# Side-chain changes in a minibinder for YbcN

The target is YbcN, a DNA base-flipping protein from Gammaproteobacteria.

Target sequence: FRMVLKPWREKRSLSQNALSHMWYSEISEYLISRGKTFATPAWVKDALKHTYLGYETKDLVDVVTGDITTIQSLRHTSDLDTGEMYVFLCKVEAWAMNIGCHLTIPQSSEFQQLRDKQEA

Starting minibinder sequence: ENYPFSKRVEKLLRELADLAQNPKDMRFVIKTIAILDEEGYSDKEKRSILREKIRYLEELNRARAQ

Predicted starting complex, target first:
């Protein structure tokens, strides 16, 4: 008997990125149903990123003077590793539940699999 | 429940969110929830903060209706 060597995710696993977009749509639908007509999925994504990803500190060097200026730059989800993305999604889930929005978590999703390992 | 927030705190959060009328209001709500999650407030302190925030949005909404 030969074991399958491929990762679990090939069993129709939903990636964390894909789950995040599903959640933005679910949150949008919830907020719109409660009268927040401005709350498109894109708006929800940007609002949650601004709040829970926040900014990272960068140093800029003036090429003429050599002076260093420290600035804040909004983090991108594409820059997150798997663990950082998991923490972000946990914050999104908690936020949604705190206002009564119950998000869908597919059993086979990467998010659920990571949560199961943390609780094991 | 997966959160430290009590049912009383959750009810106040939902009330606060319902008062938001525009994107700025809703970002205010989102930030309030994030702060309550991170700052280590007691349940009583969280409720006090939320009642103040609710009052603020109620006053803002009344001013908008004039």
């Amino acid at each position: 008997f030969r074991m399958v060597l491929k990762p679990w995710r090939e069993k129709r696993s939903l990636s964390q990125n894909a789950l995040s977009h599903m959640w933005y749509s679910e949150i949008s639908e919830y907020l719109i149903s409660r009268g927040k007509t401005f709350a498109t999925p894109a708006w929800v994504k940007d609002a949650l990123k601004h709040t829970y990803l926040g900014y990272e500190t960068k140093d800029l060097v003036d090429v003429v003077t050599g002076d260093i200026t420290t600035i804040q730059s909004l983090r991108h989800t594409s820059d997150l590793d798997t663990g950082e993305m998991y923490v972000f999604l946990c914050k999104v889930e908690a936020w949604a539940m705190n206002i009564g929005c119950h998000l869908t978590i597919p059993q086979s999703s990467e998010f659920q699999q990571l949560r199961d390992k943390q609780e094991a | 429940e997966n959160y430290p927030f009590s049912k009383r705190v959750e009810k106040l959060l939902r009330e606060l969110a319902d008062l938001a009328q525009n994107p700025k209001d809703m970002r205010f709500v989102i930030k309030t929830i994030a702060i309550l999650d991170e700052e280590g407030y007691s349940d009583k302190e969280k409720r006090s903060i939320l009642r103040e925030k609710i009052r603020y949005l109620e006053e803002l909404n009344r001013a908008r209706a004039q």

Every structure and binding outcome described here is a computational prediction, not a measurement.

## 1. Ala20Tyr

With Ala20Tyr, the binder is predicted to bind far more weakly than the starting design, which remains the baseline. Ala20 sits in the loop between the binder's first two helices and makes a backbone hydrogen bond to target Lys36. With tyrosine there, the binder can no longer be placed reliably on the target. A backbone bond depends on the exact position of the loop, which a bulky ring may disturb.

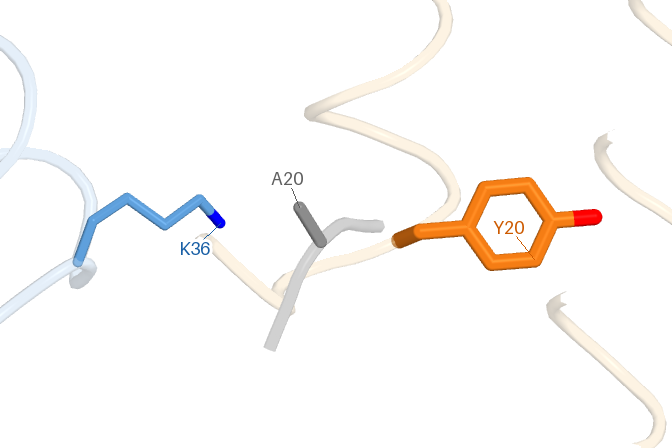
Ala20Tyr laid onto the starting design's pose near target Lys36, with the old side chain in gray, the new one in orange and the target in blue. Each close-up shows one of several predicted models, with close polar atoms joined by dashes; the discussion ignores those that don't recur across predictions.

## 2. Ala20Glu

Ala20Glu is predicted to be very harmful. The baseline's backbone bond to target Lys36 again gives way to an uncertain binding mode, even though glutamate could in principle pair with a lysine. Since an aromatic and an acidic residue both fare badly, the likely requirement is a small side chain. Alanine stays.

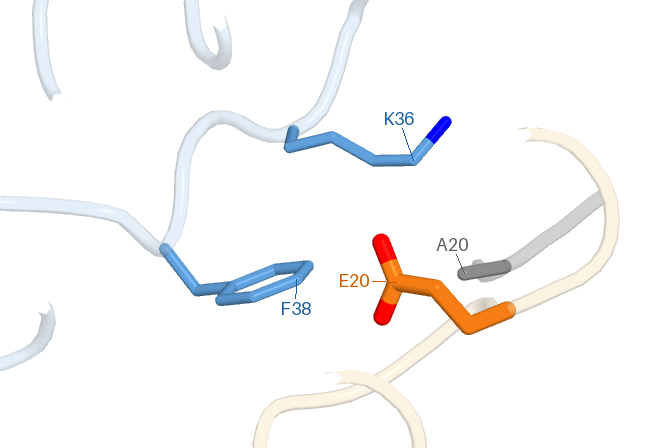
Ala20Glu beside target Lys36 and Phe38.

## 3. Pro23Trp

The modelled interface deteriorates sharply with Pro23Trp, and the change is dropped. Pro23, at the start of binder helix 2, rests against the aromatic rings of target Phe38 and Trp43. The tryptophan variant has no dependable docked structure. This baseline may be unable to absorb so much extra bulk, but there are no new contacts to confirm that.

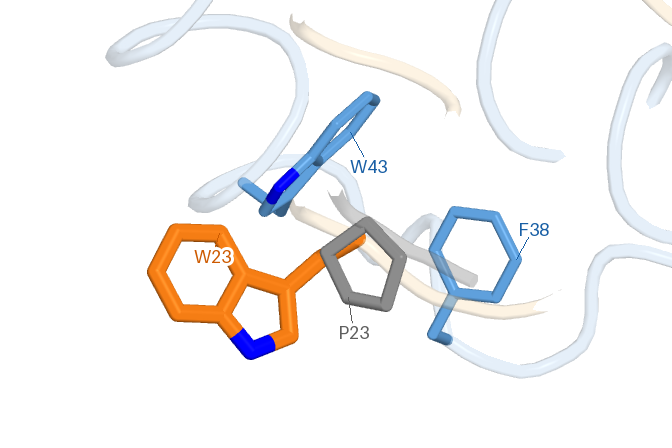
Pro23Trp with target Phe38 and Trp43.

## 4. Ile30Glu

Ile30Glu is predicted to bind much more weakly. In the baseline, Ile30 reaches from the middle of helix 2 to target Thr51 and Trp95, whereas the variant finds no convincing position on the target. The probable cause is the cost of burying a charge: glutamate would have to shed water to occupy a largely nonpolar patch. Isoleucine is retained.

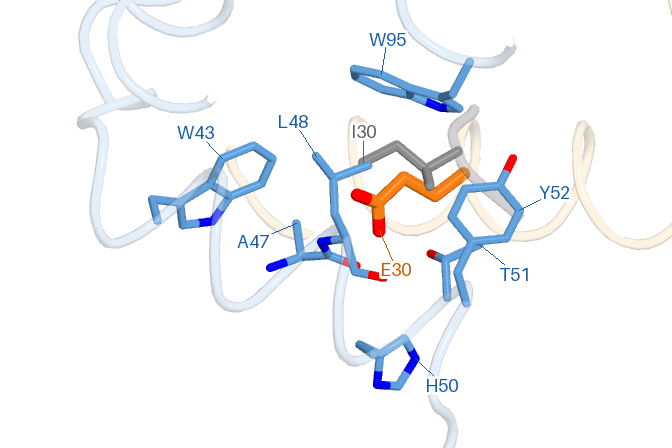
Ile30Glu among target residues including Trp43, Thr51 and Trp95.

## 5. Arg55Lys

Arg55Lys is predicted to be harmless, but it brings no gain and is not kept. Neither residue makes a consistent contact with the target from this position in helix 3. The swap also preserves the positive charge, so little changes for the target.

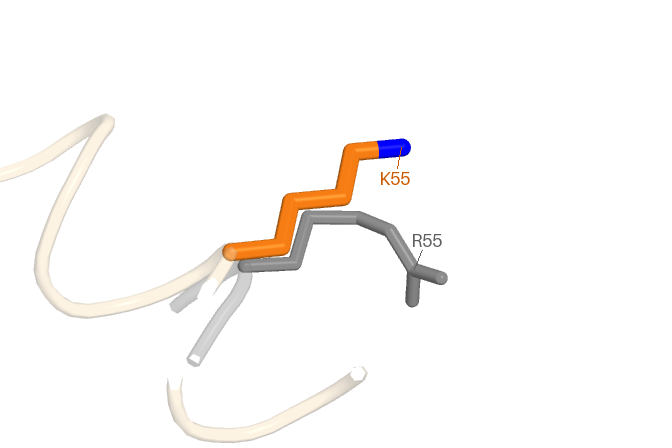
Arg55Lys, with no target residue close enough to be drawn.

## 6. Glu10Gln

The modelled interface improves with Glu10Gln, which becomes the new baseline. Glu10, in binder helix 1, only grazes target Asn98, while Gln10 settles against it. The two side chains are nearly the same size, but glutamine is neutral and can donate hydrogen bonds as well as accept them. That plausibly makes it a better neighbor for the asparagine's amide.

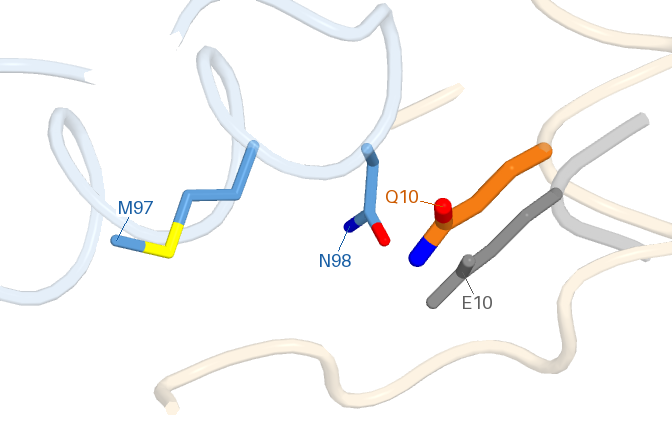
Glu10Gln next to target Met97 and Asn98.

## 7. Pro4Tyr

Adding Pro4Tyr gives a variant that is predicted to bind more tightly, and it is carried forward. Pro4, in the binder's N-terminal loop, lies against target Ala94. Tyr4 keeps that contact, extends across Glu93 and Met97, and forms a hydrogen bond to Glu93. Next door, binder Tyr3 gains contact with target Ala94 and a backbone hydrogen bond to Asn98.

Tyrosine seems to suit this target helix because it offers a broad ring for the nonpolar surface and a hydroxyl for the acid. Removing proline's constraint may also help the loop settle.

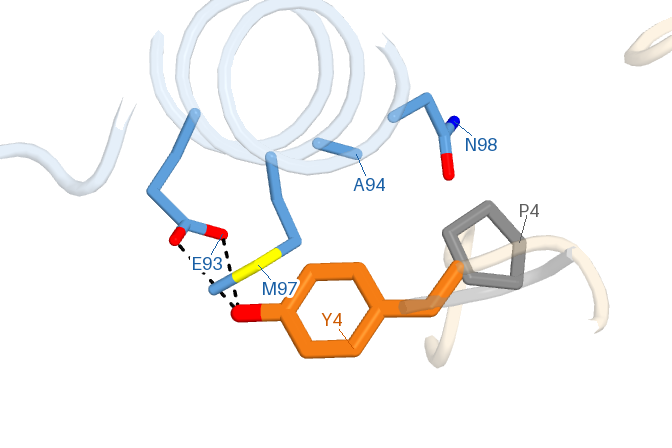
Pro4Tyr with target Glu93, Ala94, Met97 and Asn98.

## 8. Arg27Met

Arg27Met leaves predicted binding about the same. Arg27, on helix 2, only brushes target Trp43 and His50 in this baseline. Methionine fits more closely against both and against Ala47, and binder Lys31 picks up a hydrogen bond to His50. The contacts do not explain why these additions bring no benefit. The baseline keeps arginine.

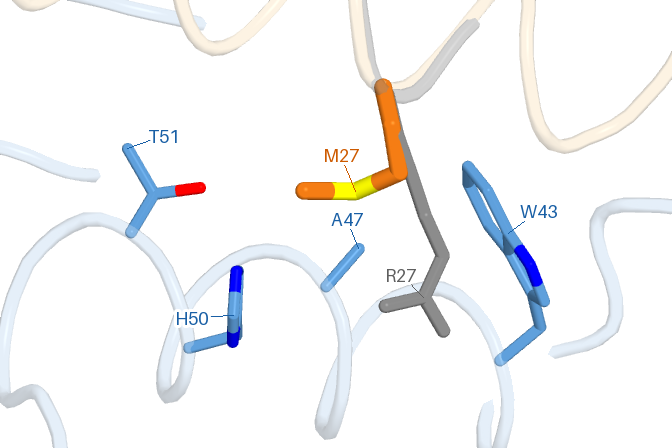
Arg27Met facing target Trp43, Ala47, His50 and Thr51.

## 9. Arg27Lys

Arg27Lys is predicted to be neutral and is set aside. Lysine lies along target Trp43 in place of arginine's light contact with Trp43 and His50, and elsewhere binder Arg14 meets target Gly100. Arginine, methionine and lysine are all long and flexible, which may be why they are interchangeable here.

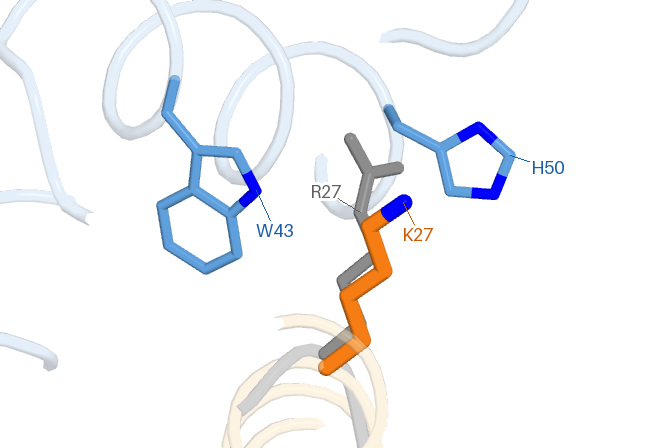
Arg27Lys near target Trp43 and His50.

## 10. Asn22Trp

The modelled interface is no better or worse with Asn22Trp, so the baseline stands. In the loop before helix 2, asparagine and tryptophan alike make only glancing contact with target Phe38. Binder Met26 gains a contact with target Leu31, to no evident effect. A large ring near a target aromatic apparently offers little unless the two actually fit together.

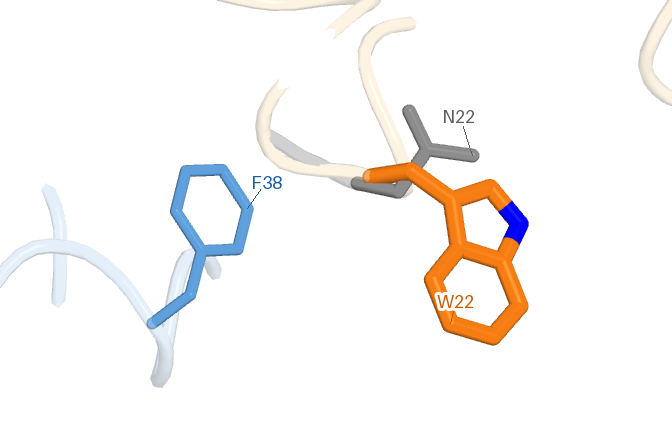
Asn22Trp beside target Phe38.

## 11. Ile54Lys

Ile54Lys makes no appreciable difference to predicted binding and is not adopted. Exchanging a hydrophobic side chain for a charged one is chemically drastic, but neither residue engages the target in a lasting way. Like the result at position 55, this suggests that this stretch of helix 3 lies outside the interface.

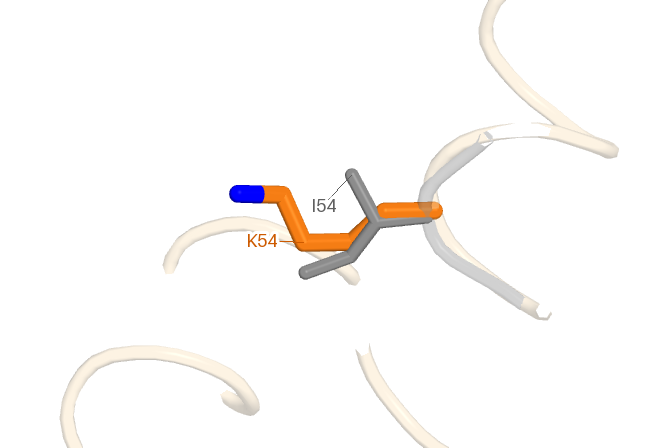
Ile54Lys, with no target residue near enough to show.

## 12. Tyr3Thr

Tyr3Thr is predicted to be harmless. In the N-terminal loop, Tyr3 leans on target Cys90 and Ala94 and makes a backbone hydrogen bond to Asn98. Threonine gives up the packing but preserves the bond, which suggests that the backbone matters more than the ring at this position. With nothing gained, Tyr3 remains.

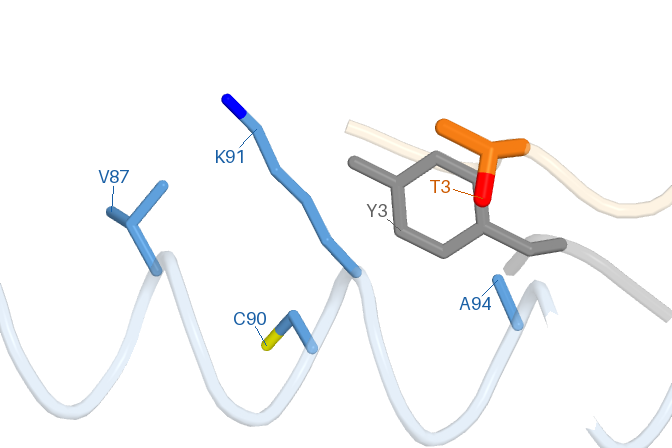
Tyr3Thr alongside target Val87, Cys90, Lys91 and Ala94.

## 13. Leu13Ala

Leu13Ala is predicted to be helpful and joins the baseline. Leu13, in helix 1, presses against target Asn98, while the smaller alanine only skims Asn98 and Ile99. The gains appear elsewhere: binder Arg14 now contacts target Gly100, binder Ala17 meets target Ile99, and binder Met26 reaches target Lys36.

One reading is that leucine acts as a spacer, and trimming it lets the surrounding residues sit closer. A side chain can touch the target and still hinder the overall fit.

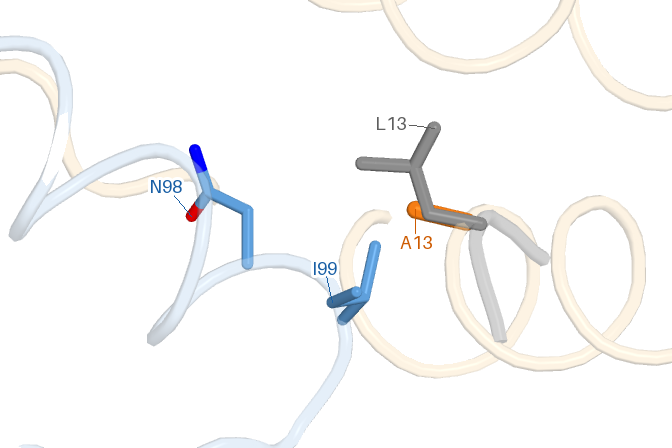
Leu13Ala opposite target Asn98 and Ile99.

## 14. Ile30Trp

With Ile30Trp, the modelled interface deteriorates. Ile30 now contacts target Trp43, Thr51 and Trp95, and tryptophan keeps these while adding Val44, Ala47 and Leu48. However, binder Ala17 loses target Ile99 and binder Met26 loses target Lys36, both contacts that arrived with Leu13Ala. The large ring probably props the binder away from the target, trading overall fit for local contact. Isoleucine stays.

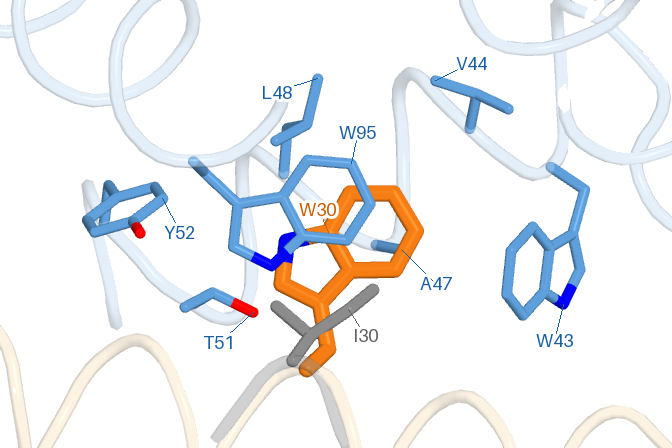
Ile30Trp among target residues including Trp43, Val44, Ala47, Leu48, Thr51 and Trp95.

## 15. Pro23Trp

On the current baseline, Pro23Trp is predicted to be harmless, though it offers no advantage and is not kept. Tryptophan lies against target Phe38 and Trp43 as proline does, and binder Arg27 gains contact with target His50.

The same change is predicted to be very harmful in variant 3, which lacks Pro4Tyr + Glu10Gln + Leu13Ala. A better-anchored binder may tolerate the bulk, but none of those changes can be singled out as the reason.

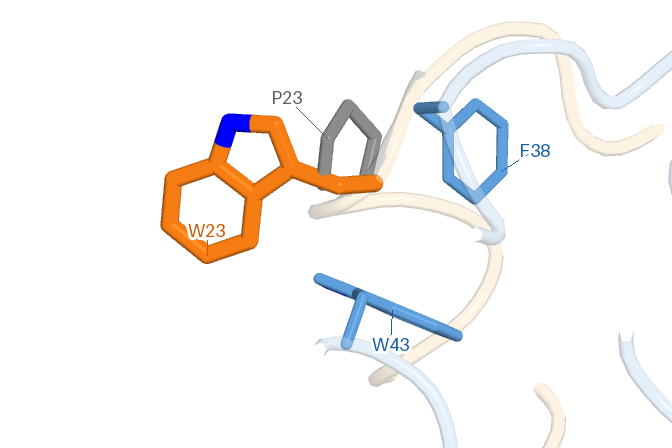
Pro23Trp in the current baseline, with target Phe38 and Trp43.

## 16. Glu38Trp

Predicted binding holds steady with Glu38Trp, and glutamate is retained. From the far end of helix 2, either residue makes only marginal contact with target Lys91. Losing the negative charge has no apparent cost and adding a ring no benefit, as might be expected at the rim of an interface.

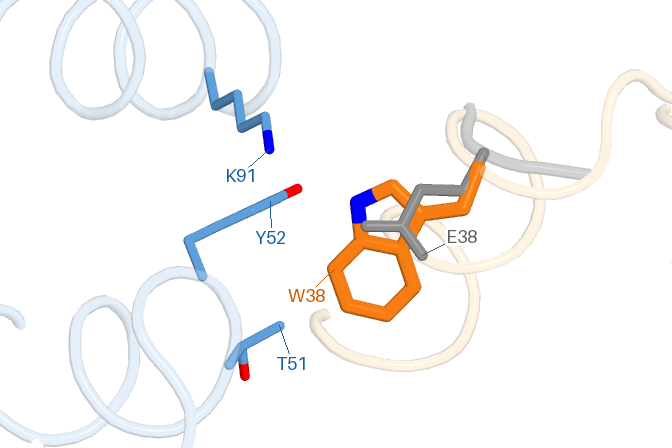
Glu38Trp near target Thr51, Tyr52 and Lys91.

## 17. Pro23Ala

Pro23Ala is predicted to bind about as tightly as the baseline, which is left as it is. Alanine maintains proline's contacts with target Phe38 and Trp43. In this background, the aromatic patch appears to accept nonpolar side chains of very different sizes, with no special need for proline's rigidity.

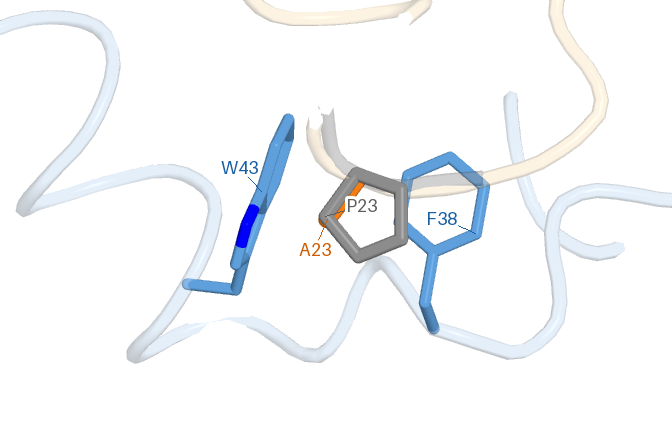
Pro23Ala against target Phe38 and Trp43.

## The final design and what the predictions favor

The best design is the baseline from variant 13, carrying Pro4Tyr + Glu10Gln + Leu13Ala. It is predicted to bind far more tightly than the starting design, and its interface is modelled with confidence.

Final sequence: ENYYFSKRVQKLARELADLAQNPKDMRFVIKTIAILDEEGYSDKEKRSILREKIRYLEELNRARAQ

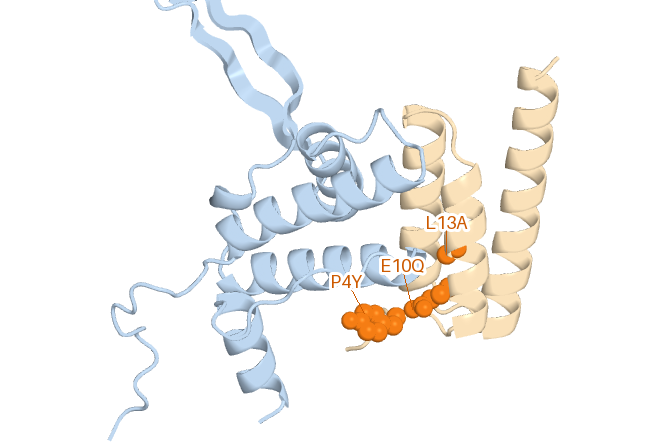
The final complex, with the target in pale blue, the binder in pale orange and the side chains that differ from the start as orange spheres.

Along the target stretch from Glu93 to Gly100, the predictions favor a close fit supported by hydrogen bonds. Tyrosine at binder position 4 covers target Ala94 and Met97 and bonds to Glu93. Target Asn98 is a hub, forming hydrogen bonds with the binder's neutral Gln10 and backbone bonds with Tyr3 and Phe5. A small residue is favored at binder position 13, apparently letting Arg14 and Ala17 close in on target Ile99.

Around target Arg34 and Lys36, the modelled binder is held by Asp18, which forms a salt bridge to Arg34, and by backbone hydrogen bonds from Asp18 and Ala20 to Lys36. Position 20 is best left small, since tyrosine and glutamate are both strongly disfavored in the starting design.

The target's aromatic surface of Phe38, Trp43, Tyr52 and Trp95 takes the nonpolar face of binder helix 2: Pro23, Met26, Ile30, Ile33 and Ala34. Position 30 favors a medium-sized hydrophobic residue, while position 23 accepts tryptophan only in the improved background. Binder positions 3, 22, 27, 38, 54 and 55 tolerate the changes tried without benefit. Above all, the predictions favor avoiding a crowded loop at position 20, a buried acid at position 30, and bulk at 13 or 30 that adds local contact at the expense of the fit elsewhere.